# Mutating a minibinder against a DUF1905 protein

The chemical problem at this site is to cover a partly nonpolar surface, built from helix and neighboring strands, while accommodating the charged and polar groups scattered around it. The target is a DUF1905 domain-containing protein from Burkholderiaceae, and the binder has 90 residues. All structures and outcomes are computational predictions, and nothing is measured.

Target sequence: MKRIYTYKGFEIAVELEPVWEASGNITLLPPRGFIAVVHIRTAGATRLMIAPIRLTADNQQPFATEAAALMAGFSAGQRVVDDTLVQ

Starting binder: NNYRLSASEIDVNPDIIIDLMADFAEEGDIDKVEDMAELGISRLVSYTDDKEKVLDELISVLEERLGDDPKKYEKLLDIIEIIFDIIVNQ

This is the structural model for those sequences.
Amino acid sequence: MKRIYTYKGFEIAVELEPVWEASGNITLLPPRGFIAVVHIRTAGATRLMIAPIRLTADNQQPFATEAAALMAGFSAGQRVVDDTLVQ
Amino acid sequence: NNYRLSASEIDVNPDIIIDLMADFAEEGDIDKVEDMAELGISRLVSYTDDKEKVLDELISVLEERLGDDPKKYEKLLDIIEIIFDIIVNQ
Repeated sequence: MKRIYTYKGFEIAVELEPVWEASGNITLLPPRGFIAVVHIRTAGATRLMIAPIRLTADNQQPFATEAAALMAGFSAGQRVVDDTLVQ
Repeated sequence: NNYRLSASEIDVNPDIIIDLMADFAEEGDIDKVEDMAELGISRLVSYTDDKEKVLDELISVLEERLGDDPKKYEKLLDIIEIIFDIIVNQ
């Protein structure tokens, strides 16, 4: 799943990477959690501003829900944009 | 940057919460709308002693995003107010 919002002239895209259970019959189980992968570019450009950011929850655990992963991903993207603009 | 980022260390803005709620509502996924509101409001009230300002900011963004869609606006406002009351008044 991938969502894109514009913020202060940048496009912040968050893509969720599912994390599966350990070995066994994992195709029958829902994902254990999600990694948020954040892509940032200037609006209208195809070039990424920085390398993609991979986010986890506390203690390097995947986010338990899609909502948590998306919220964290967009929040991190906005922080990076804000830090970039403070210069 | 080899830096670990956790959700608890990143500030959340009301616009992210509203944009995601509106998208999930458009998809008909009310469970995710409620999840986003609960998670987002919990984080926003944790930043401040002025909890009513959290509600005011969320309503301001909601009106900006959905002010021309009164049915969707009122539905999401109801969810926001209910979850805000639960979080603040427990």

Each mutant is built from and compared with the incumbent, the best design up to that point. Residues belong to the binder unless assigned to the target.

## 1. p.Asp19His

Predicted binding stays level with p.Asp19His. In helix 1, histidine keeps the aspartate's packing against target Tyr5 and trades a backbone hydrogen bond with that residue for one to the backbone of target Ile4. Some neighboring contacts lapse, and the starting design remains the incumbent.

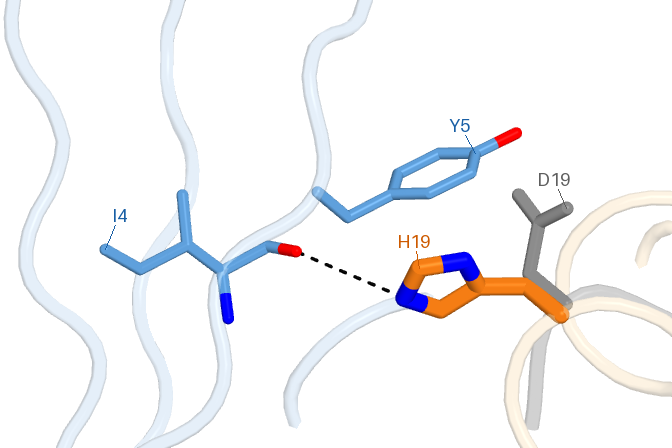
p.Asp19His near target Ile4 and Tyr5, with the old side chain gray, the new one orange and target residues blue. Here and below, any dashes link polar atoms that lie close in one sampled model; the text counts only contacts that most of the models share.

## 2. p.Ser8Lys, p.Asp19His, p.Met36Ile

This mutant's predicted affinity is similar to the incumbent's. Lys8, in the N-terminal loop, turns a marginal contact with target Asp58 into a salt bridge. Ile36 in helix 2 covers target Ala67 and Met71 as methionine does, and His19 behaves as before. The added charge pair brings no evident net gain, and nothing is retained.

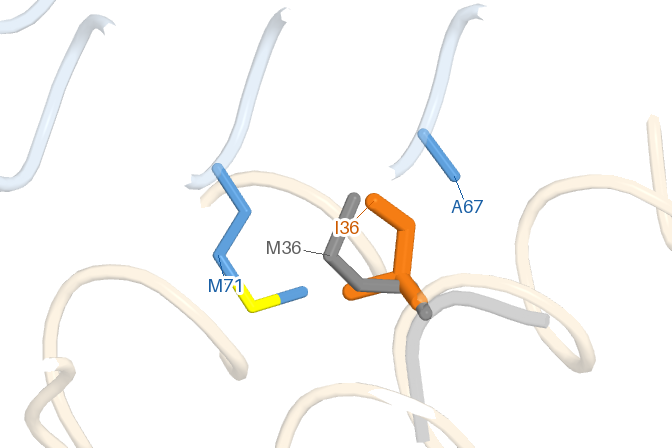
p.Met36Ile beside target Ala67 and Met71.

## 3. p.Val12Ser

Relative to the incumbent, p.Val12Ser is predicted to make a far poorer binder. Valine in this loop rests against target Met71, whereas serine only grazes target Met71 and Ser75. A small hydroxyl side chain probably leaves the nonpolar methionine poorly covered. Val12 stays.

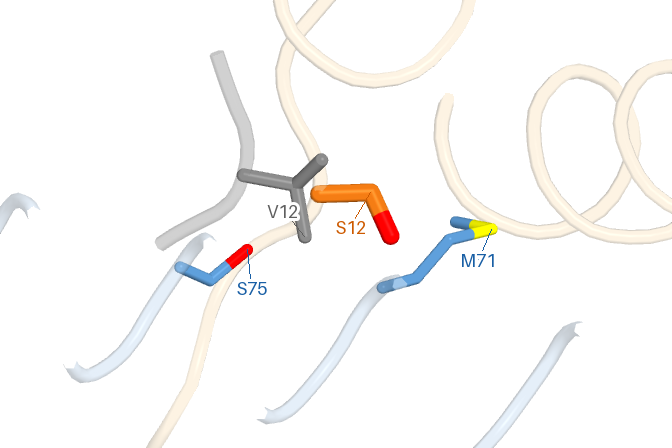
p.Val12Ser near target Met71 and Ser75.

## 4. p.Glu27Trp

The computed verdict on p.Glu27Trp is strongly destabilizing for binding. Glu27 in helix 1 forms a salt bridge with target Arg3, which a bulky, neutral indole cannot reproduce. The mutant has no reliable modelled placement, so lost charge and added bulk cannot be told apart as causes. Glu27 stays.

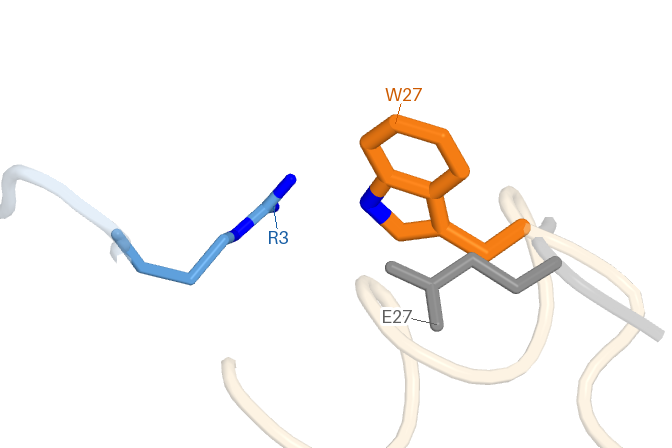
p.Glu27Trp with target Arg3.

## 5. p.Asn13Gln, p.Ile16Leu, p.Ser60Lys

With these mutations, the complex is expected to form more readily. Loop residue 13 gives up a hydrogen bond to target Gln78, and the longer glutamine instead bonds to and lies against target Tyr7. Leu16 in helix 1 keeps isoleucine's contacts with target Phe74, Ser75 and Gln78 and also reaches target Tyr5. Position 60 in helix 3 has no persistent contact either way.

Better coverage of the target's tyrosines is a plausible explanation, though this mutant isolates no single mutation. All three carry forward in the new incumbent.

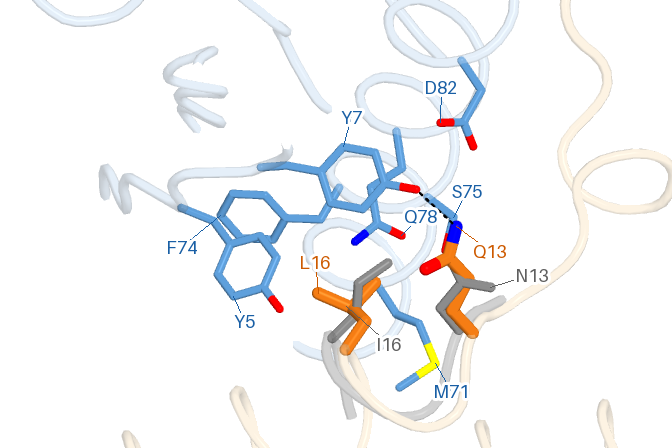
p.Ile16Leu and p.Asn13Gln among target Tyr5, Tyr7, Phe74, Ser75 and Gln78.

## 6. p.Gln13Thr, p.Leu16Tyr, p.Asp35Tyr

The predicted interface is much worse than the incumbent's, and the mutant is dropped. Its position on the target is too uncertain to assign contacts. Threonine may be too short to reach target Tyr7, while the tyrosines may crowd the space around Leu16 and the contact of Asp35, in helix 2, with target Ala67.

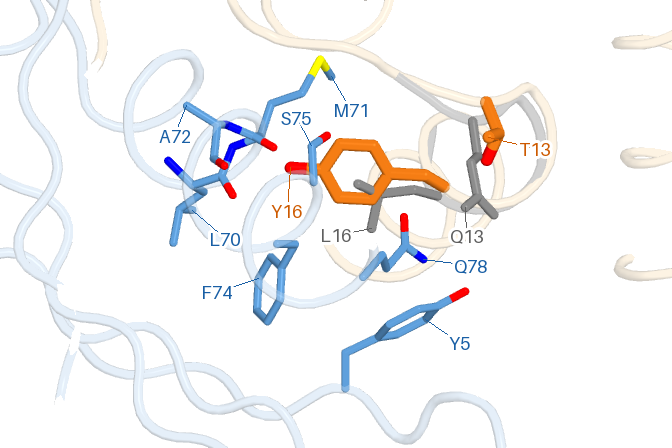
p.Leu16Tyr and p.Gln13Thr laid onto the earlier design's pose, near target Tyr5, Met71, Phe74 and Gln78.

## 7. p.Leu20Ile, p.Phe24Glu, p.Lys32Phe

Predicted binding drops sharply. In helix 1, Ile20 preserves contact with target Met71 and Phe74, while Glu24 gains a salt bridge to target Arg3 but abandons target Leu70. Phe32 in helix 2 touches target Met1, Glu66, Ala67 and Leu70, but forfeits lysine's salt bridge to target Glu66. The Glu27 salt bridge and Gln13 hydrogen bond also disappear. Swapping charged and nonpolar roles apparently suits this surface poorly, and the incumbent stands.

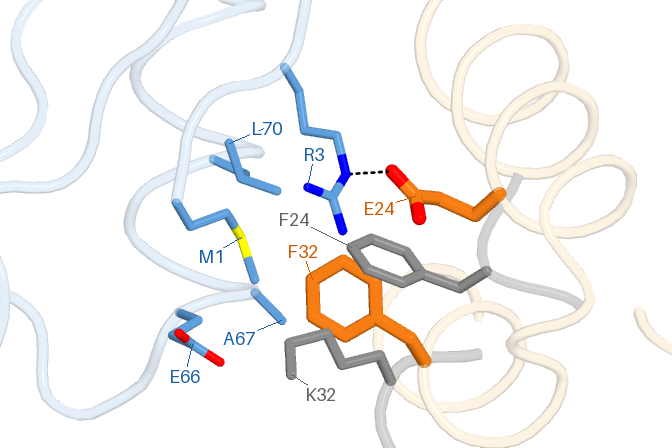
p.Lys32Phe and p.Phe24Glu near target Arg3, Glu66, Ala67 and Leu70.

## 8. p.Leu5Met, p.Asp19His, p.Phe84Tyr

This mutant has lower predicted affinity and is set aside. Met5 in the loop contacts target Ala76 as leucine does, and position 84 in helix 4 makes no lasting contact. His19 still lies against target Tyr5 but lacks aspartate's hydrogen bond to it. That loss may matter, although histidine is tolerated in the starting design and the other mutations could contribute.

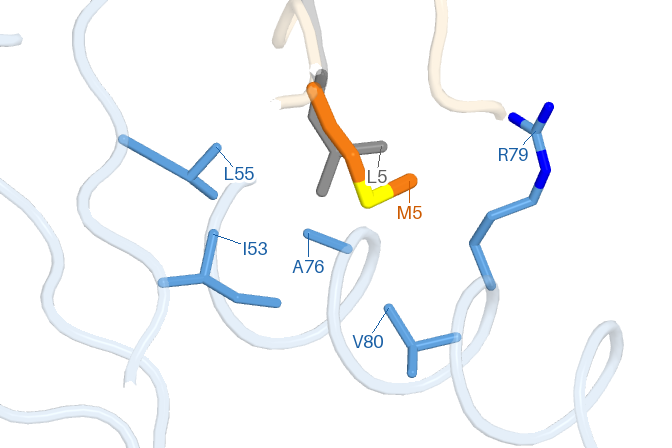
p.Leu5Met near target Leu55, Ala76 and Val80.

## 9. p.Ser8Tyr

Compared with the incumbent, p.Ser8Tyr gives an equivalent binder in the prediction. Serine now hydrogen-bonds to target Asp58, which tyrosine merely brushes, while Asp23 gains a salt bridge to target Arg3. The serine bond seems dispensable or compensated. The incumbent is unchanged.

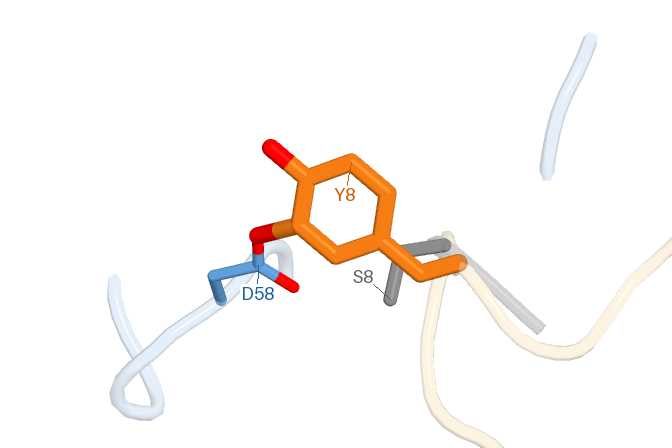
p.Ser8Tyr beside target Asp58.

## 10. p.Asn1Phe, p.Ile10Leu, p.Gly40Tyr

These mutations are modelled as destabilizing for binding and are discarded. Phe1 adds only glancing contact at the previously unengaged terminus. Loop residue 10 shifts from target Ser75 and Ala76 to target Met71 and Ala72, and Tyr40 in helix 2 packs against target Met71, which glycine scarcely reaches. Hydrogen bonds from Gln13 and Asp19 to the target's tyrosines vanish, suggesting that the new packing displaces the binder.

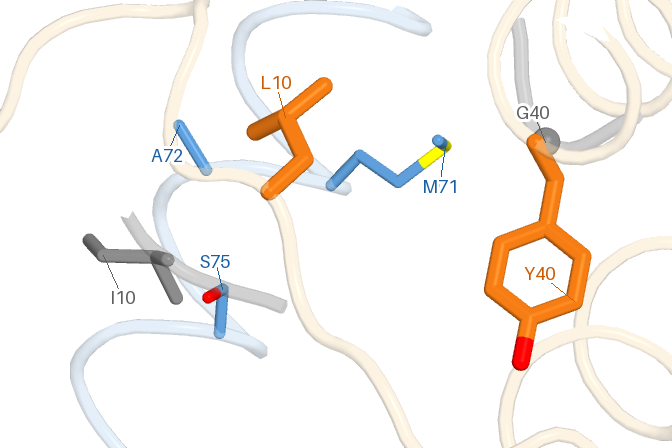
p.Ile10Leu and p.Gly40Tyr near target Met71, Ala72 and Ser75, with the old binder laid onto the new pose.

## 11. p.Leu39Val

If the binder acquires p.Leu39Val, its complex is predicted to form more readily. Both residues, in helix 2, contact target Ala67, Ala68 and Met71. Elsewhere, Asp35 leaves target Ala67 and Met36 leaves target Leu70, so the contacts do not explain the gain. The shorter valine may simply fit better against the target helix. This mutant becomes the incumbent.

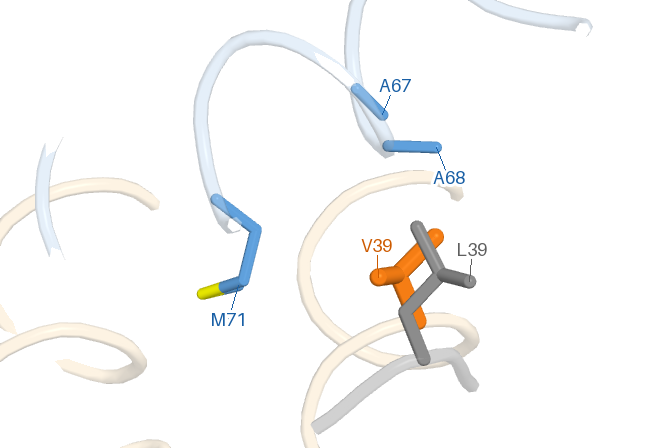
p.Leu39Val against target Ala67, Ala68 and Met71.

## 12. p.Leu16Asn, p.Asp19Leu, p.Leu20Met

The modelled interface is far worse than the incumbent's. Asn16 hydrogen-bonds to target Ser75 and Gln78 but loses leucine's packing with target Tyr5 and Met71. Leu19 moves from target Tyr5 to target Phe74, and Met20 extends its reach to target Tyr5 and Leu70. Gln13 loses target Tyr7. The new polar bonds probably cannot repay the disrupted packing, and none of the mutations is kept.

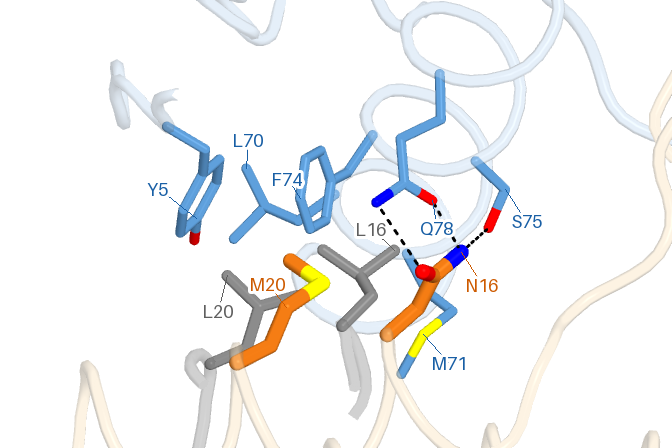
p.Leu16Asn and p.Leu20Met among target Tyr5, Met71, Phe74, Ser75 and Gln78.

## 13. p.Leu5Ile, p.Leu16Gln, p.Phe24Tyr

Computed binding falls steeply, so the incumbent stands. Ile5 firms up a faint contact with target Leu55, and Tyr24 keeps target Leu70 while exchanging target Arg3 for a hydrogen bond to target Glu66. Gln16 only skims the surface that leucine fills, and both Gln13 and Asp19 lose their hydrogen bonds to the target's tyrosine side. A polar residue at 16 is again a suspect, though not isolated.

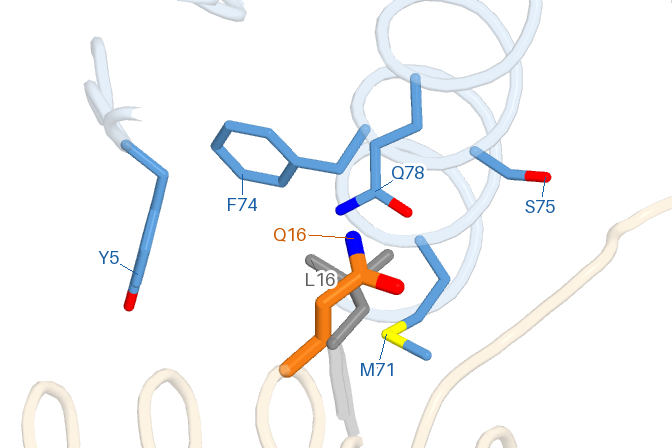
p.Leu16Gln near target Tyr5, Met71, Phe74, Ser75 and Gln78.

## 14. p.Leu16Ile

Predicted affinity is far lower with p.Leu16Ile. Isoleucine retains target Phe74 and Gln78 but loses target Tyr5, Met71 and Ser75, and Gln13 detaches from target Tyr7. Because the two side chains are isomers, shape is the likely cause: branching next to the backbone appears to limit the reach. This lone reversion supports a role for Leu16 in the gain of mutant 5. Leucine stays.

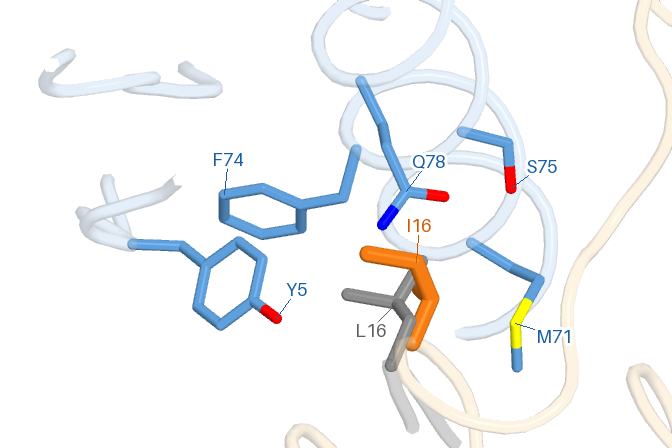
p.Leu16Ile near target Tyr5, Met71, Phe74, Ser75 and Gln78.

## 15. p.Leu16Phe, p.Asp19Phe, p.Leu20Phe

Against the incumbent, this mutant is predicted to be a much poorer binder and is dropped. No dependable arrangement of the complex emerges. Three rings on one face of helix 1 may overfill the space beside target Tyr5, Met71 and Phe74, and phenylalanine cannot supply the hydrogen bond of Asp19.

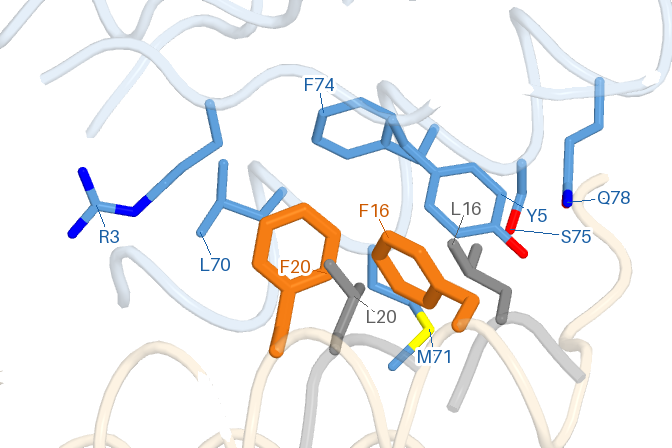
p.Leu16Phe and p.Leu20Phe near target Tyr5, Leu70, Met71 and Phe74.

## 16. p.Ser8Ala

The prediction for p.Ser8Ala is neutral for binding. Alanine loses the hydrogen bond to target Asp58 and hardly contacts it. Together with the lysine and tyrosine mutants, this suggests that position 8 contributes little. Ser8 stays.

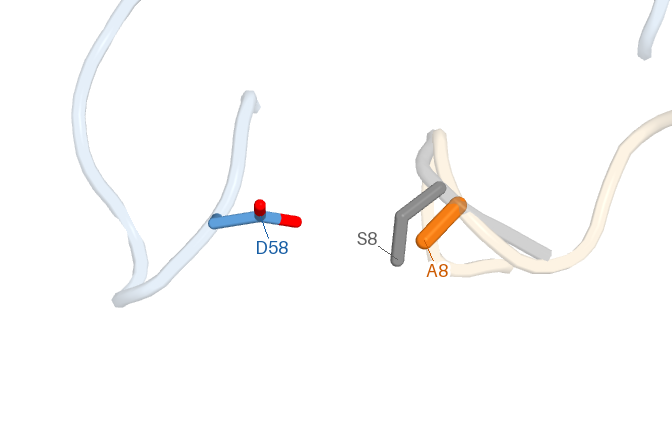
p.Ser8Ala beside target Asp58.

## The best design

Mutant 11 is the best overall, carrying p.Asn13Gln, p.Ile16Leu, p.Leu39Val and p.Ser60Lys. Its interface is modelled with confidence, and its predicted binding is far better than the starting design's.

Final binder: NNYRLSASEIDVQPDLIIDLMADFAEEGDIDKVEDMAEVGISRLVSYTDDKEKVLDELIKVLEERLGDDPKKYEKLLDIIEIIFDIIVNQ

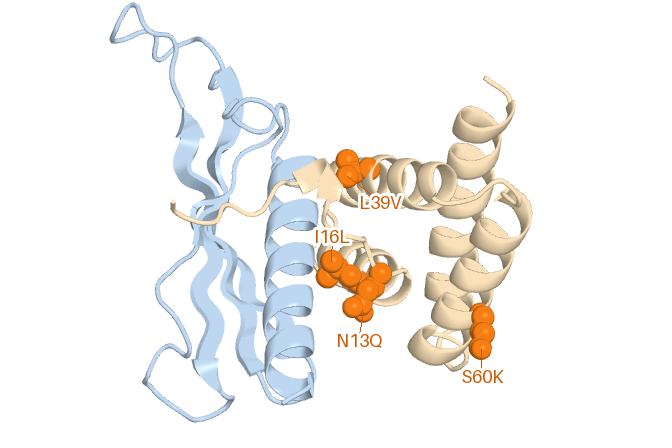
The final complex, with the target pale blue, the binder pale orange and side chains that differ from the start as orange spheres.

## What the target wants

The predictions favor well-fitted aliphatic side chains around target Met71 and Phe74. The clearest cases are leucine at 16, valine over serine at 12, and valine over leucine at 39. Ile10, Ile17, Leu20, Phe24 and Met36 complete the nonpolar face, though none is tested alone.

Around that face, the favored design pairs Glu27 with target Arg3 and Lys32 with target Glu66, and hydrogen-bonds Gln13 to target Tyr7 and Asp19 to target Tyr5. Position 8 tolerates varied side chains.

The predictions disfavor isoleucine at 16, serine at 12, tryptophan at 27, and combinations that put polar or aromatic residues at 16. Added contacts bring no predicted benefit in the mutants that also break up the existing packing.